Side-chain swaps in a minibinder against a PLAT domain-containing protein

The target is a PLAT domain-containing protein from Bacteroidota.

Target sequence: MKTIQILLALSLMMIAQACETEIPETDVDPPTFSIKITGDGFNETFDQDTDFDSFELNLREGSEYTFLISGGDTGGLKRFEVYFAPDHIQMNPNLSGNWVHTSLSTLTDMLYWTGNASSPLTGTLLNGTFVAEGDSVSSPITFYLTDYGGSEGSSNVTSASLNVYSGDHATEIKYF

Starting binder sequence: MSEEEKERVFAELFDRFAREAKKAFEESKTLKELKEKARVLILEYLERLPAIMDAEKAVEFLAEQFEYYQEEFEER

Predicted complex (target, then binder):
């Protein structure tokens, strides 16, 4: 492997790692997130600036998708929650670090990550796979993130919902 | 926000949620339709409740309201 490929790989690994920070006195910038979904010839990334109300994501029933989610906040990420319908989205996350998968109800499971105010991190990553189950099934995947809001402020919140629909069709974004 | 104000906001939001949840149950023809409406409604209220309670607890609490409707629907 040539030197430039090694440096690029090290740079990507450093970018993927959360940085430890100190909670600033003020922080009014809300957290950010992204999700990359790959599978069935589809490859797209969505983030907090995506107009989720303008489309739904059509998934091919029975298909397996790979996901990579990230969350971040320069003032320190406090919590990252991902809600999903377990009977529609058969989630198989590669749980590591402080990521946990739990069931909240028959309607909703949650993946979550919790920061440490004594040693705050600016971000976190989670990858894995999921299988889209069922024909003509609709549910949201909901992202919910909070920061510390600075040592003297209140937590800022970012939330968004990716509406997914599964059926006998190609994986595609269906705009309204 | 004071504790009294949080309680008043919660009571108002939950009362509206309960009415909309009952409407969703009454308008649904299948369990699948009920579940889809339930998830949408819970998401709508998730944006408001974290100001007065933990988001995880809010989702769990709101979803519990629909568990009774799901059981009733399955017993039809």
């Amino acid at each position: 492997m040539k030197t430039i490929q090694i440096l690029l790989a090290l740079s990507l690994m450093m970018i993927a790692q959360a940085c430890e920070t100190e909670i600033p006195e003020t922080d009014v910038d809300p957290p950010t997130f992204s999700i990359k979904i790959t599978g069935d010839g589809f490859n797209e990334t969505f983030d907090q600036d995506t107009d989720f109300d303008s489309f739904e994501l059509n998934l091919r029933e029975g298909s397996e998708y790979t996901f990579l989610i990230s969350g971040g906040d320069t003032g320190g990420l406090k919590r990252f929650e991902v809600y999903f319908a377990p009977d529609h989205i058969q989630m198989n996350p590669n749980l590591s670090g402080n990521w946990v998968h739990t069931s909240l109800s028959t309607l909703t499971d949650m993946l979550y990550w919790t920061g440490n105010a004594s040693s705050p991190l600016t971000g976190t990553l989670l990858n894995g796979t999921f299988v889209a189950e069922g024909d003509s099934v609709s549910s949201p995947i909901t992202f919910y993130l909070t920061d510390y809001g600075g040592s003297e402020g209140s937590s800022n919140v970012t939330s968004a919902s990716l509406n997914v629909y599964s059926g006998d069709h190609a994986t595609e974004i269906k705009y309204f | 926000m004071s504790e009294e104000e949080k309680e008043r906001v919660f009571a108002e939001l939950f009362d509206r949620f309960a009415r909309e949840a009952k409407k969703a149950f009454e308008e649904s023809k299948t369990l699948k339709e009920l579940k889809e409406k339930a998830r949408v409604l819970i998401l709508e209220y998730l944006e408001r409740l974290p100001a007065i309670m933990d988001a995880e607890k809010a989702v769990e609490f709101l979803a519990e309201q629909f568990e009774y409707y799901q059981e009733e629907f399955e017993e039809r």

All structures and outcomes here are computed predictions, not measurements, and real binding may differ.

The first candidate, Glu56Val, ranks lower than the starting design. The binder's Glu56, in helix 3, forms a salt bridge with target Arg79 and rests against Leu104 and Met110. With valine, the model cannot place the binder reliably. The charge pair probably outweighs any repulsion from the target's nearby Glu81. The starting design remains the incumbent, the best so far and the basis for each new candidate.

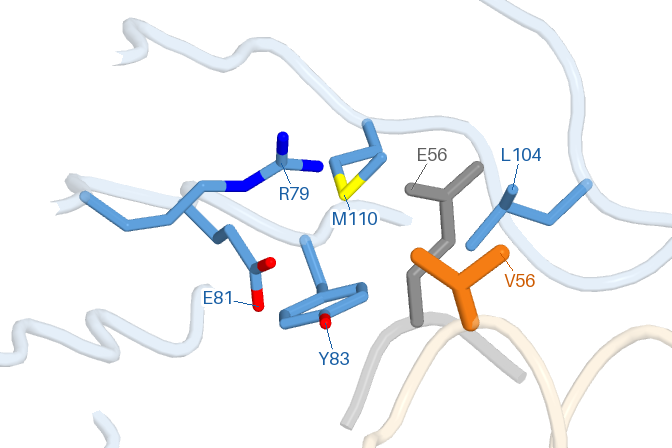
Glu56Val overlaid on the earlier pose, with the old side chain gray, the new one orange and target residues, including Arg79 and Glu81, blue. Only one of the repeated predictions is pictured each time, with dashes for its possible hydrogen bonds; the text follows the consensus of the predictions, so the two can differ.

Glu36Ile+Pro50Lys+Phe66Glu is predicted to be harmful. In the incumbent's helix 2, Glu36 hydrogen-bonds to the backbone of target Ser138 and Pro50 lies against target Tyr144, while Phe66 in helix 3 grazes target Leu107. The candidate has no dependable docked structure. Losing the hydrogen bond or putting charges beside hydrophobic groups could each be responsible.

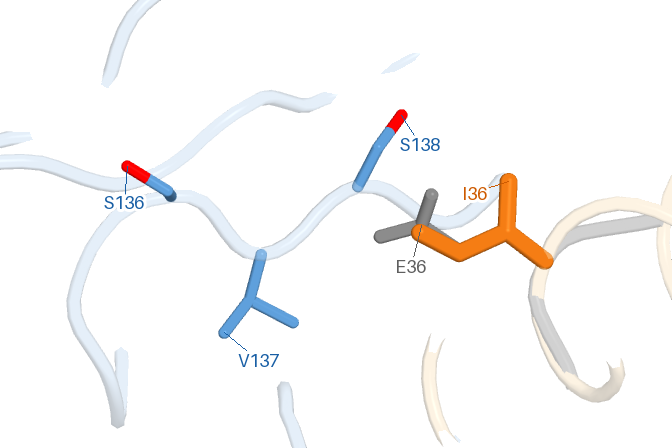
Glu36Ile overlaid on the earlier pose, beside target Ser136, Val137 and Ser138.

Ala55Asp makes the design less likely to bind, by the model. The binder's Ala55, at the start of helix 3, touches target Tyr144, and with aspartate the binding arrangement becomes uncertain. A carboxylate plausibly fits poorly near both an aromatic ring and the target's acidic Glu81.

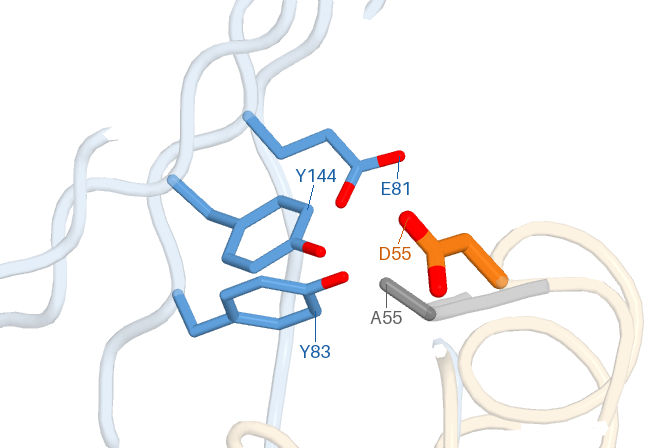
Ala55Asp overlaid on the earlier pose, with target Glu81, Tyr83 and Tyr144.

Glu36Asn+Val40Ile ranks higher and becomes the incumbent. The binder's Asn36 keeps the hydrogen bond to the backbone of target Ser138 and adds one to that of Ser136, perhaps because an amide can both donate and accept. Binder Ile40 brushes target Ser138 and Pro140, where valine had no stable contact. Nearby, binder Arg39 shifts from target Pro140 toward Ser138 and Ser139, and binder Lys32 loses its contacts. Neither swap can be credited alone.

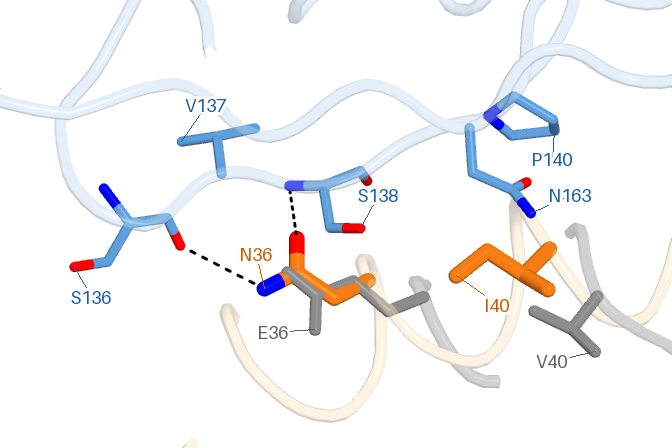
Glu36Asn+Val40Ile with target Ser136, Val137, Ser138 and Pro140.

With Glu60Thr+Ala63Pro, the design ranks far lower. In the incumbent, Glu60 leans on target Leu104 and Ala63 lightly touches target Ser105. No convincing complex emerges after the swaps. Proline within helix 3 is a likely cause, since it lacks the backbone hydrogen that a helix needs, although the threonine may contribute.

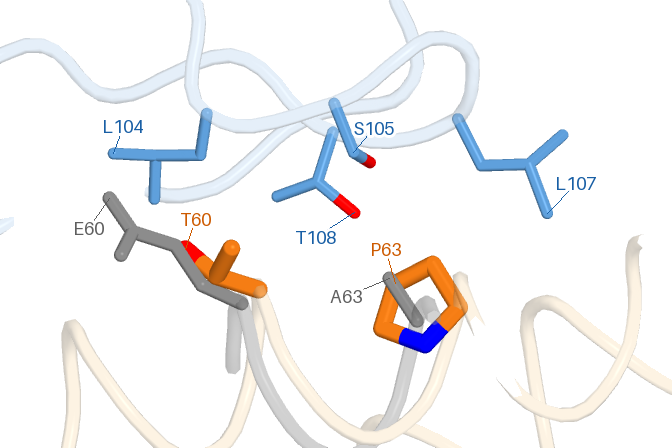
Glu60Thr+Ala63Pro with target Leu104, Ser105, Leu107 and Thr108.

Val59Phe is predicted to be very harmful. The binder's Val59 nestles among target Tyr83, Leu104 and Thr108, and the phenylalanine version cannot be docked with confidence. The ring is probably too large for the space that these residues leave.

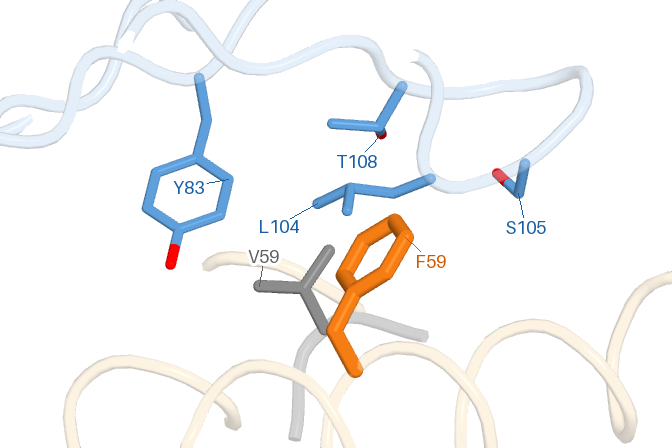
Val59Phe among target Tyr83, Leu104, Ser105 and Thr108.

Arg39Glu is predicted to be helpful and is carried forward. In helix 2, the binder's arginine forms a salt bridge with target Asp87 and a hydrogen bond to the Ser138 backbone. Glutamate gives up both, stays against target Ala85, meets Leu107 and hydrogen-bonds to His88. Binder Ile40, Ile42 and Leu43 gain hydrophobic contacts, while Asn36 and Val59 lose some of their interactions. The new bond and repacking apparently outweigh having a like charge near target Asp87.

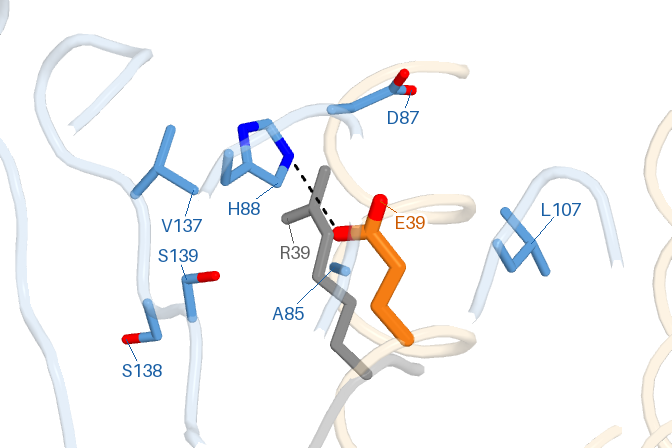
Arg39Glu with target Ala85, Asp87, His88, Leu107 and Ser138.

Ala55Pro makes binding more likely, by the model, and joins the incumbent. The binder's Ala55 by now only skims target Glu81 and Tyr83, whereas proline sits against the Tyr83 ring. Proline is well tolerated at the start of a helix, so it may add nonpolar contact at little structural cost. The gain comes even though binder Lys35 loses its salt bridge to target Asp87.

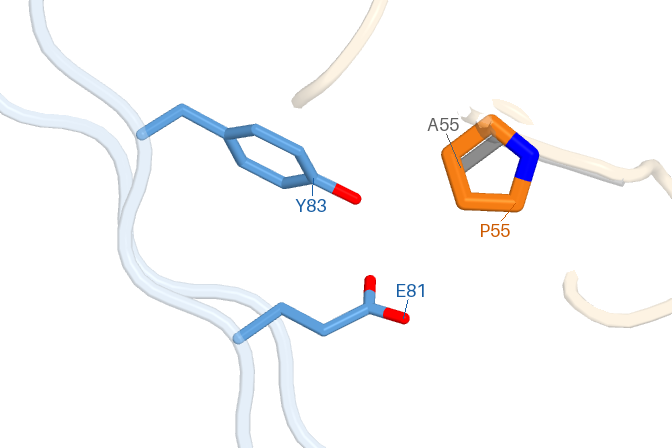
Ala55Pro beside target Glu81 and Tyr83.

Val59Asp+Ala63Met+Phe66Tyr ranks higher, and all three helix 3 swaps are kept. The binder's Asp59 retains valine's contact with target Leu104 and adds hydrogen bonds to Ser105 and Thr108, whose hydroxyls can partner a short carboxylate. Binder Met63 reaches across target Ser105 and Leu107, and binder Tyr66 meets Leu107 where phenylalanine had no lasting contact. Binder Lys35 also regains its salt bridge, though Ile42 and Leu49 lose interactions. Better coverage of this target loop may explain the gain, which belongs to the swaps jointly.

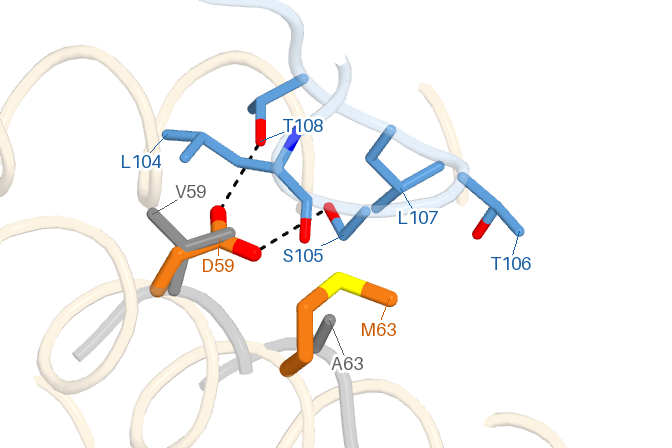
Val59Asp+Ala63Met along the target segment from Leu104 to Thr108.

Ile40Ser leaves the design much less likely to bind, by the model. The binder's Ile40 lies against target Ser138 and Pro140, and with serine the complex is no longer predicted with any certainty. A small polar side chain may offer too little packing in this particular sequence context.

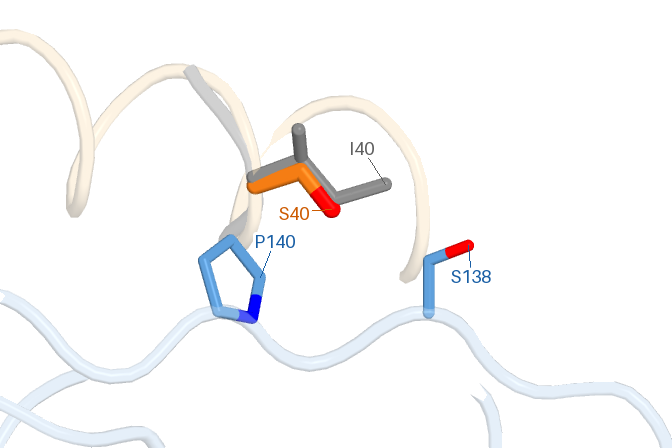
Ile40Ser overlaid on the earlier pose, near target Ser138 and Pro140.

Leu46Phe+Glu47Asp+Pro50Glu ranks far below the incumbent. Binder Leu46 and Pro50 both touch target Tyr83, and Pro50 also meets target Tyr144. Binder Glu47 lies across target Thr142, Ser159 and Ala160 and hydrogen-bonds to Ser161. The candidate yields no trustworthy placement, so added bulk, shorter reach and a new charge near aromatic rings all remain possible causes.

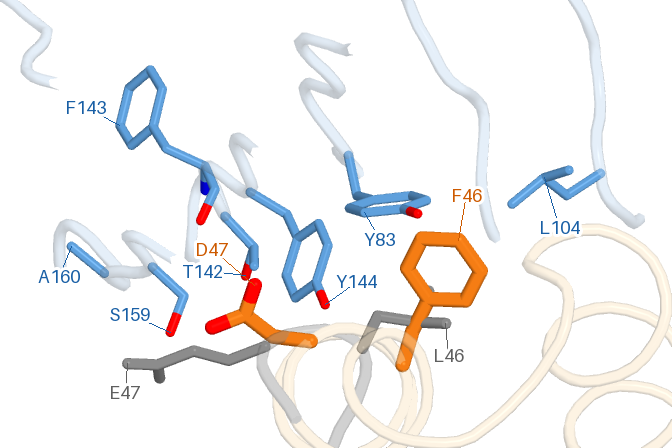
Leu46Phe+Glu47Asp overlaid on the earlier pose, with target Tyr83, Thr142, Tyr144 and Ser159.

The model predicts Lys35Tyr+Glu47Arg+Tyr66Trp to be strongly harmful. The swaps remove the lysine that pairs with target Asp87, reverse the charge facing target Ser159 and Ser161, and enlarge the ring beside target Leu107. How the altered binder would sit is unclear, and the three effects cannot be separated.

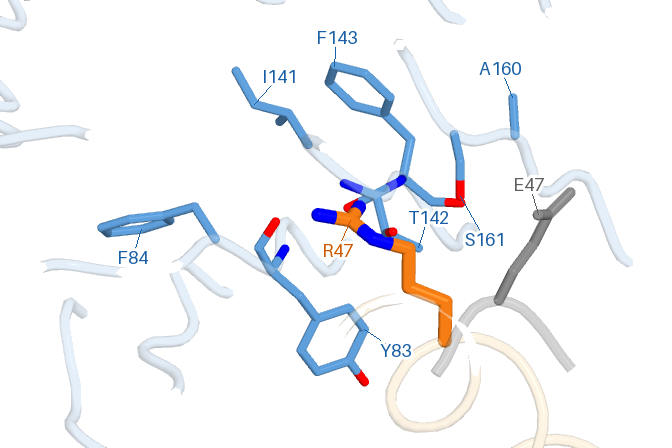
Glu47Arg overlaid on the earlier pose, with target Tyr83, Thr142, Ala160 and Ser161.

Ile40Ser+Pro50Ala ranks higher and takes over as the incumbent. The binder's Ser40 keeps contact with target Ser138 but not Pro140, and its Ala50 keeps target Tyr144 but not Tyr83. Binder Asn36 moves its hydrogen bond to target His88, and the side chain of binder Glu47 now bonds to target Ser159. Since Ile40Ser alone ranks far lower, Pro50Ala makes the difference when serine is present. Removing a proline may relax helix 2 and let it settle differently.

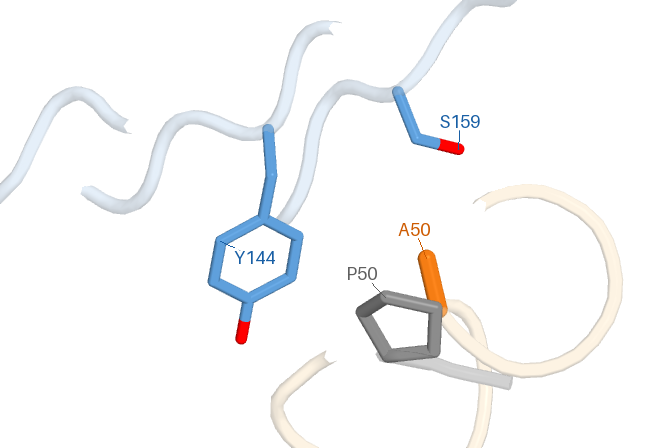
Pro50Ala beside target Tyr144 and Ser159, with the old binder overlaid on the new pose.

Ser40Gly+Leu43Gln is predicted to be very harmful. The incumbent's Leu43 is surrounded by target Tyr83, Phe84, Ala85, Thr108 and Pro140. Glutamine hydrogen-bonds to Thr108 but loses Tyr83 and Pro140, and binder Gly40 no longer holds target Ser138. Binder Glu39 and Glu47 lose hydrogen bonds too. A polar amide probably suits this largely hydrophobic patch poorly, and glycine may loosen the helix.

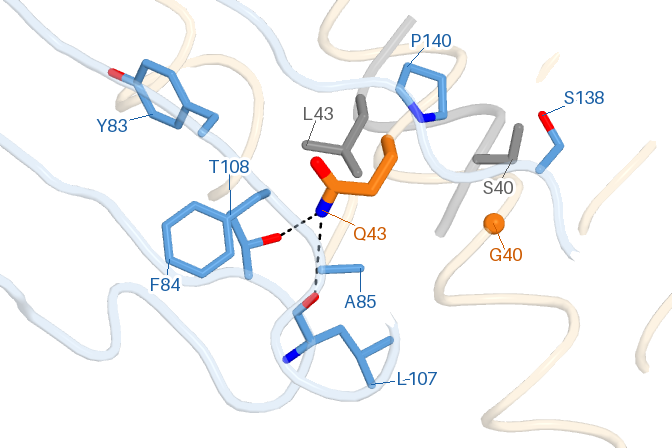
Ser40Gly+Leu43Gln with target Tyr83, Phe84, Ala85, Thr108, Ser138 and Pro140.

For Leu43Ala+Glu47Met, binding is far less likely, by the model. Of the leucine's target partners, binder Ala43 reaches only Pro140. Binder Met47 touches only target Ser161 and lacks glutamate's hydrogen bond to Ser159, and the bond from binder Asn36 to target His88 also disappears. Both swaps thin out the middle of the interface, which probably explains the drop.

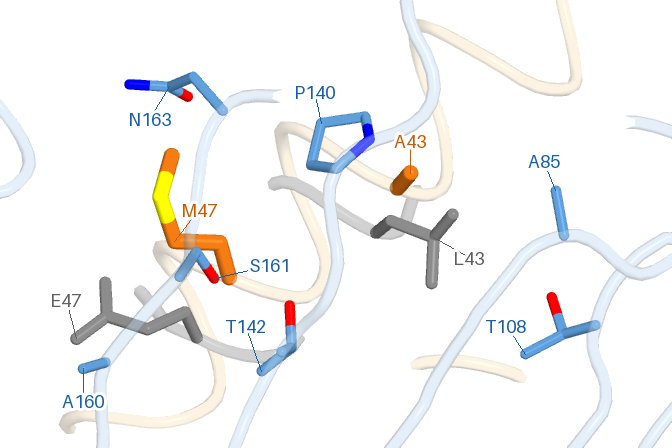
Leu43Ala+Glu47Met with target Ala85, Thr108, Pro140, Thr142 and Ser161.

Glu44Ile+Glu71Lys is predicted to be harmless, ranking about level with the incumbent, and is not adopted. The binder's Glu44 only grazes target Ser161, whereas isoleucine rests on Pro140, and binder Ser40 gains a hydrogen bond to target Ser138. Binder position 71 has no persistent contact either way. The added interactions bring no evident benefit.

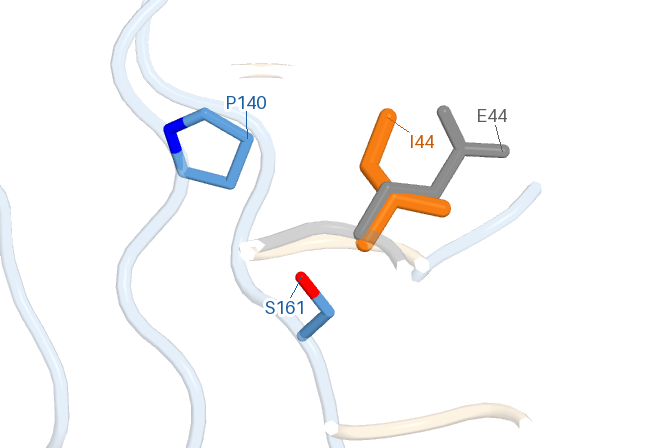
Glu44Ile near target Pro140 and Ser161.

Lys35Ser+Tyr66Trp ranks much lower. Binder Lys35 and Tyr66 both touch target Leu107, and the lysine also pairs with target Asp87. After the swaps, the model finds no credible binding arrangement. Serine cannot replace the salt bridge, and tryptophan may crowd the loop. Both candidates containing Trp66 also lack Lys35, so neither change can be singled out.

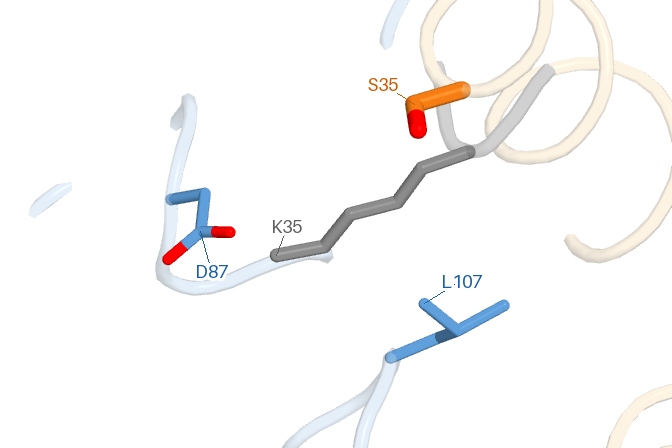
Lys35Ser overlaid on the earlier pose, beside target Asp87 and Leu107.

Glu47Leu is predicted to be severely harmful. Leucine still touches target Thr142 and Ser159 and newly meets Tyr144, but it loses Ala160, Ser161 and the hydrogen bond to Ser159. Binder Asn36, Ser40 and Leu43 also lose interactions, although binder Pro55 gains target Met110. This single swap suggests that glutamate's reach and polar tip help seat helix 2 on these hydroxyl-rich strands.

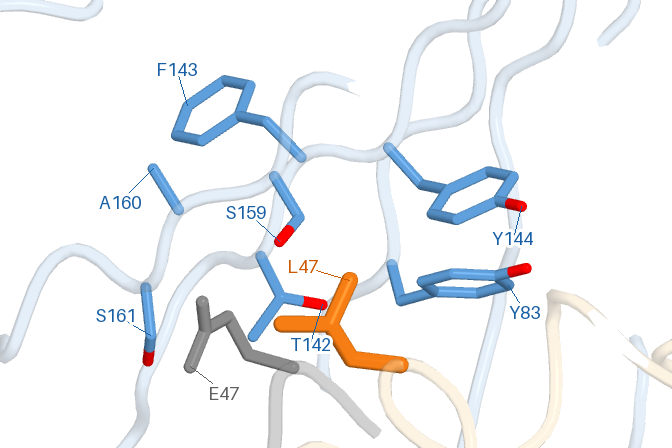
Glu47Leu with target Thr142, Tyr144, Ser159, Ala160 and Ser161.

The best design overall is the incumbent established by Ile40Ser+Pro50Ala, which ranks far higher than the starting binder. It carries Glu36Asn+Arg39Glu+Val40Ser+Pro50Ala+Ala55Pro+Val59Asp+Ala63Met+Phe66Tyr, and its interface is predicted with confidence.

Final binder sequence: MSEEEKERVFAELFDRFAREAKKAFEESKTLKELKNKAESLILEYLERLAAIMDPEKADEFLMEQYEYYQEEFEER

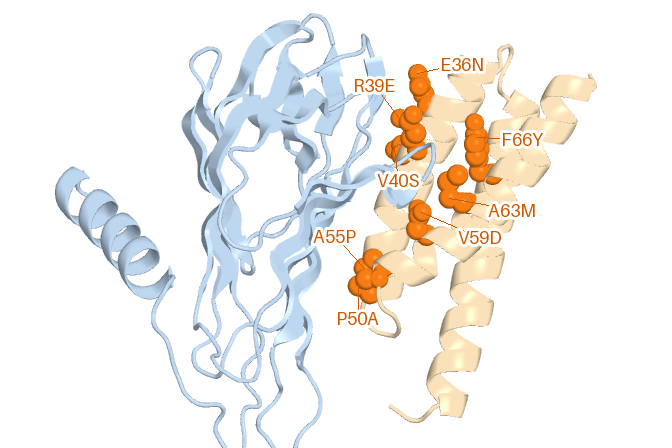
The whole final complex, with the target pale blue, the binder pale orange and side chains that differ from the start as orange spheres.

Against this target, the predictions favor a hydrophobic center flanked by polar contacts. On binder helix 2, that means leucine at 43 for the patch around target Tyr83, Ala85 and Pro140, supported by leucine at 46, and glutamate at 47 for target Thr142 and Ser159. Lysine at 35 pairs with target Asp87, while asparagine at 36 and glutamate at 39 bond to target His88. Serine at 40 is favored only alongside alanine at 50.

On binder helix 3, the model prefers proline at 55 against the target's tyrosines and glutamate at 56 opposite target Arg79. Aspartate at 59, methionine at 63 and tyrosine at 66 are favored as a set along target Leu104 to Leu107. The predictions argue against leucine at binder position 47, aspartate at 55, valine at 56 and a bulky ring at 59. On the less direct evidence of combined swaps, they also discourage a small or polar residue at 43, the loss of Lys35 and proline in the middle of a helix.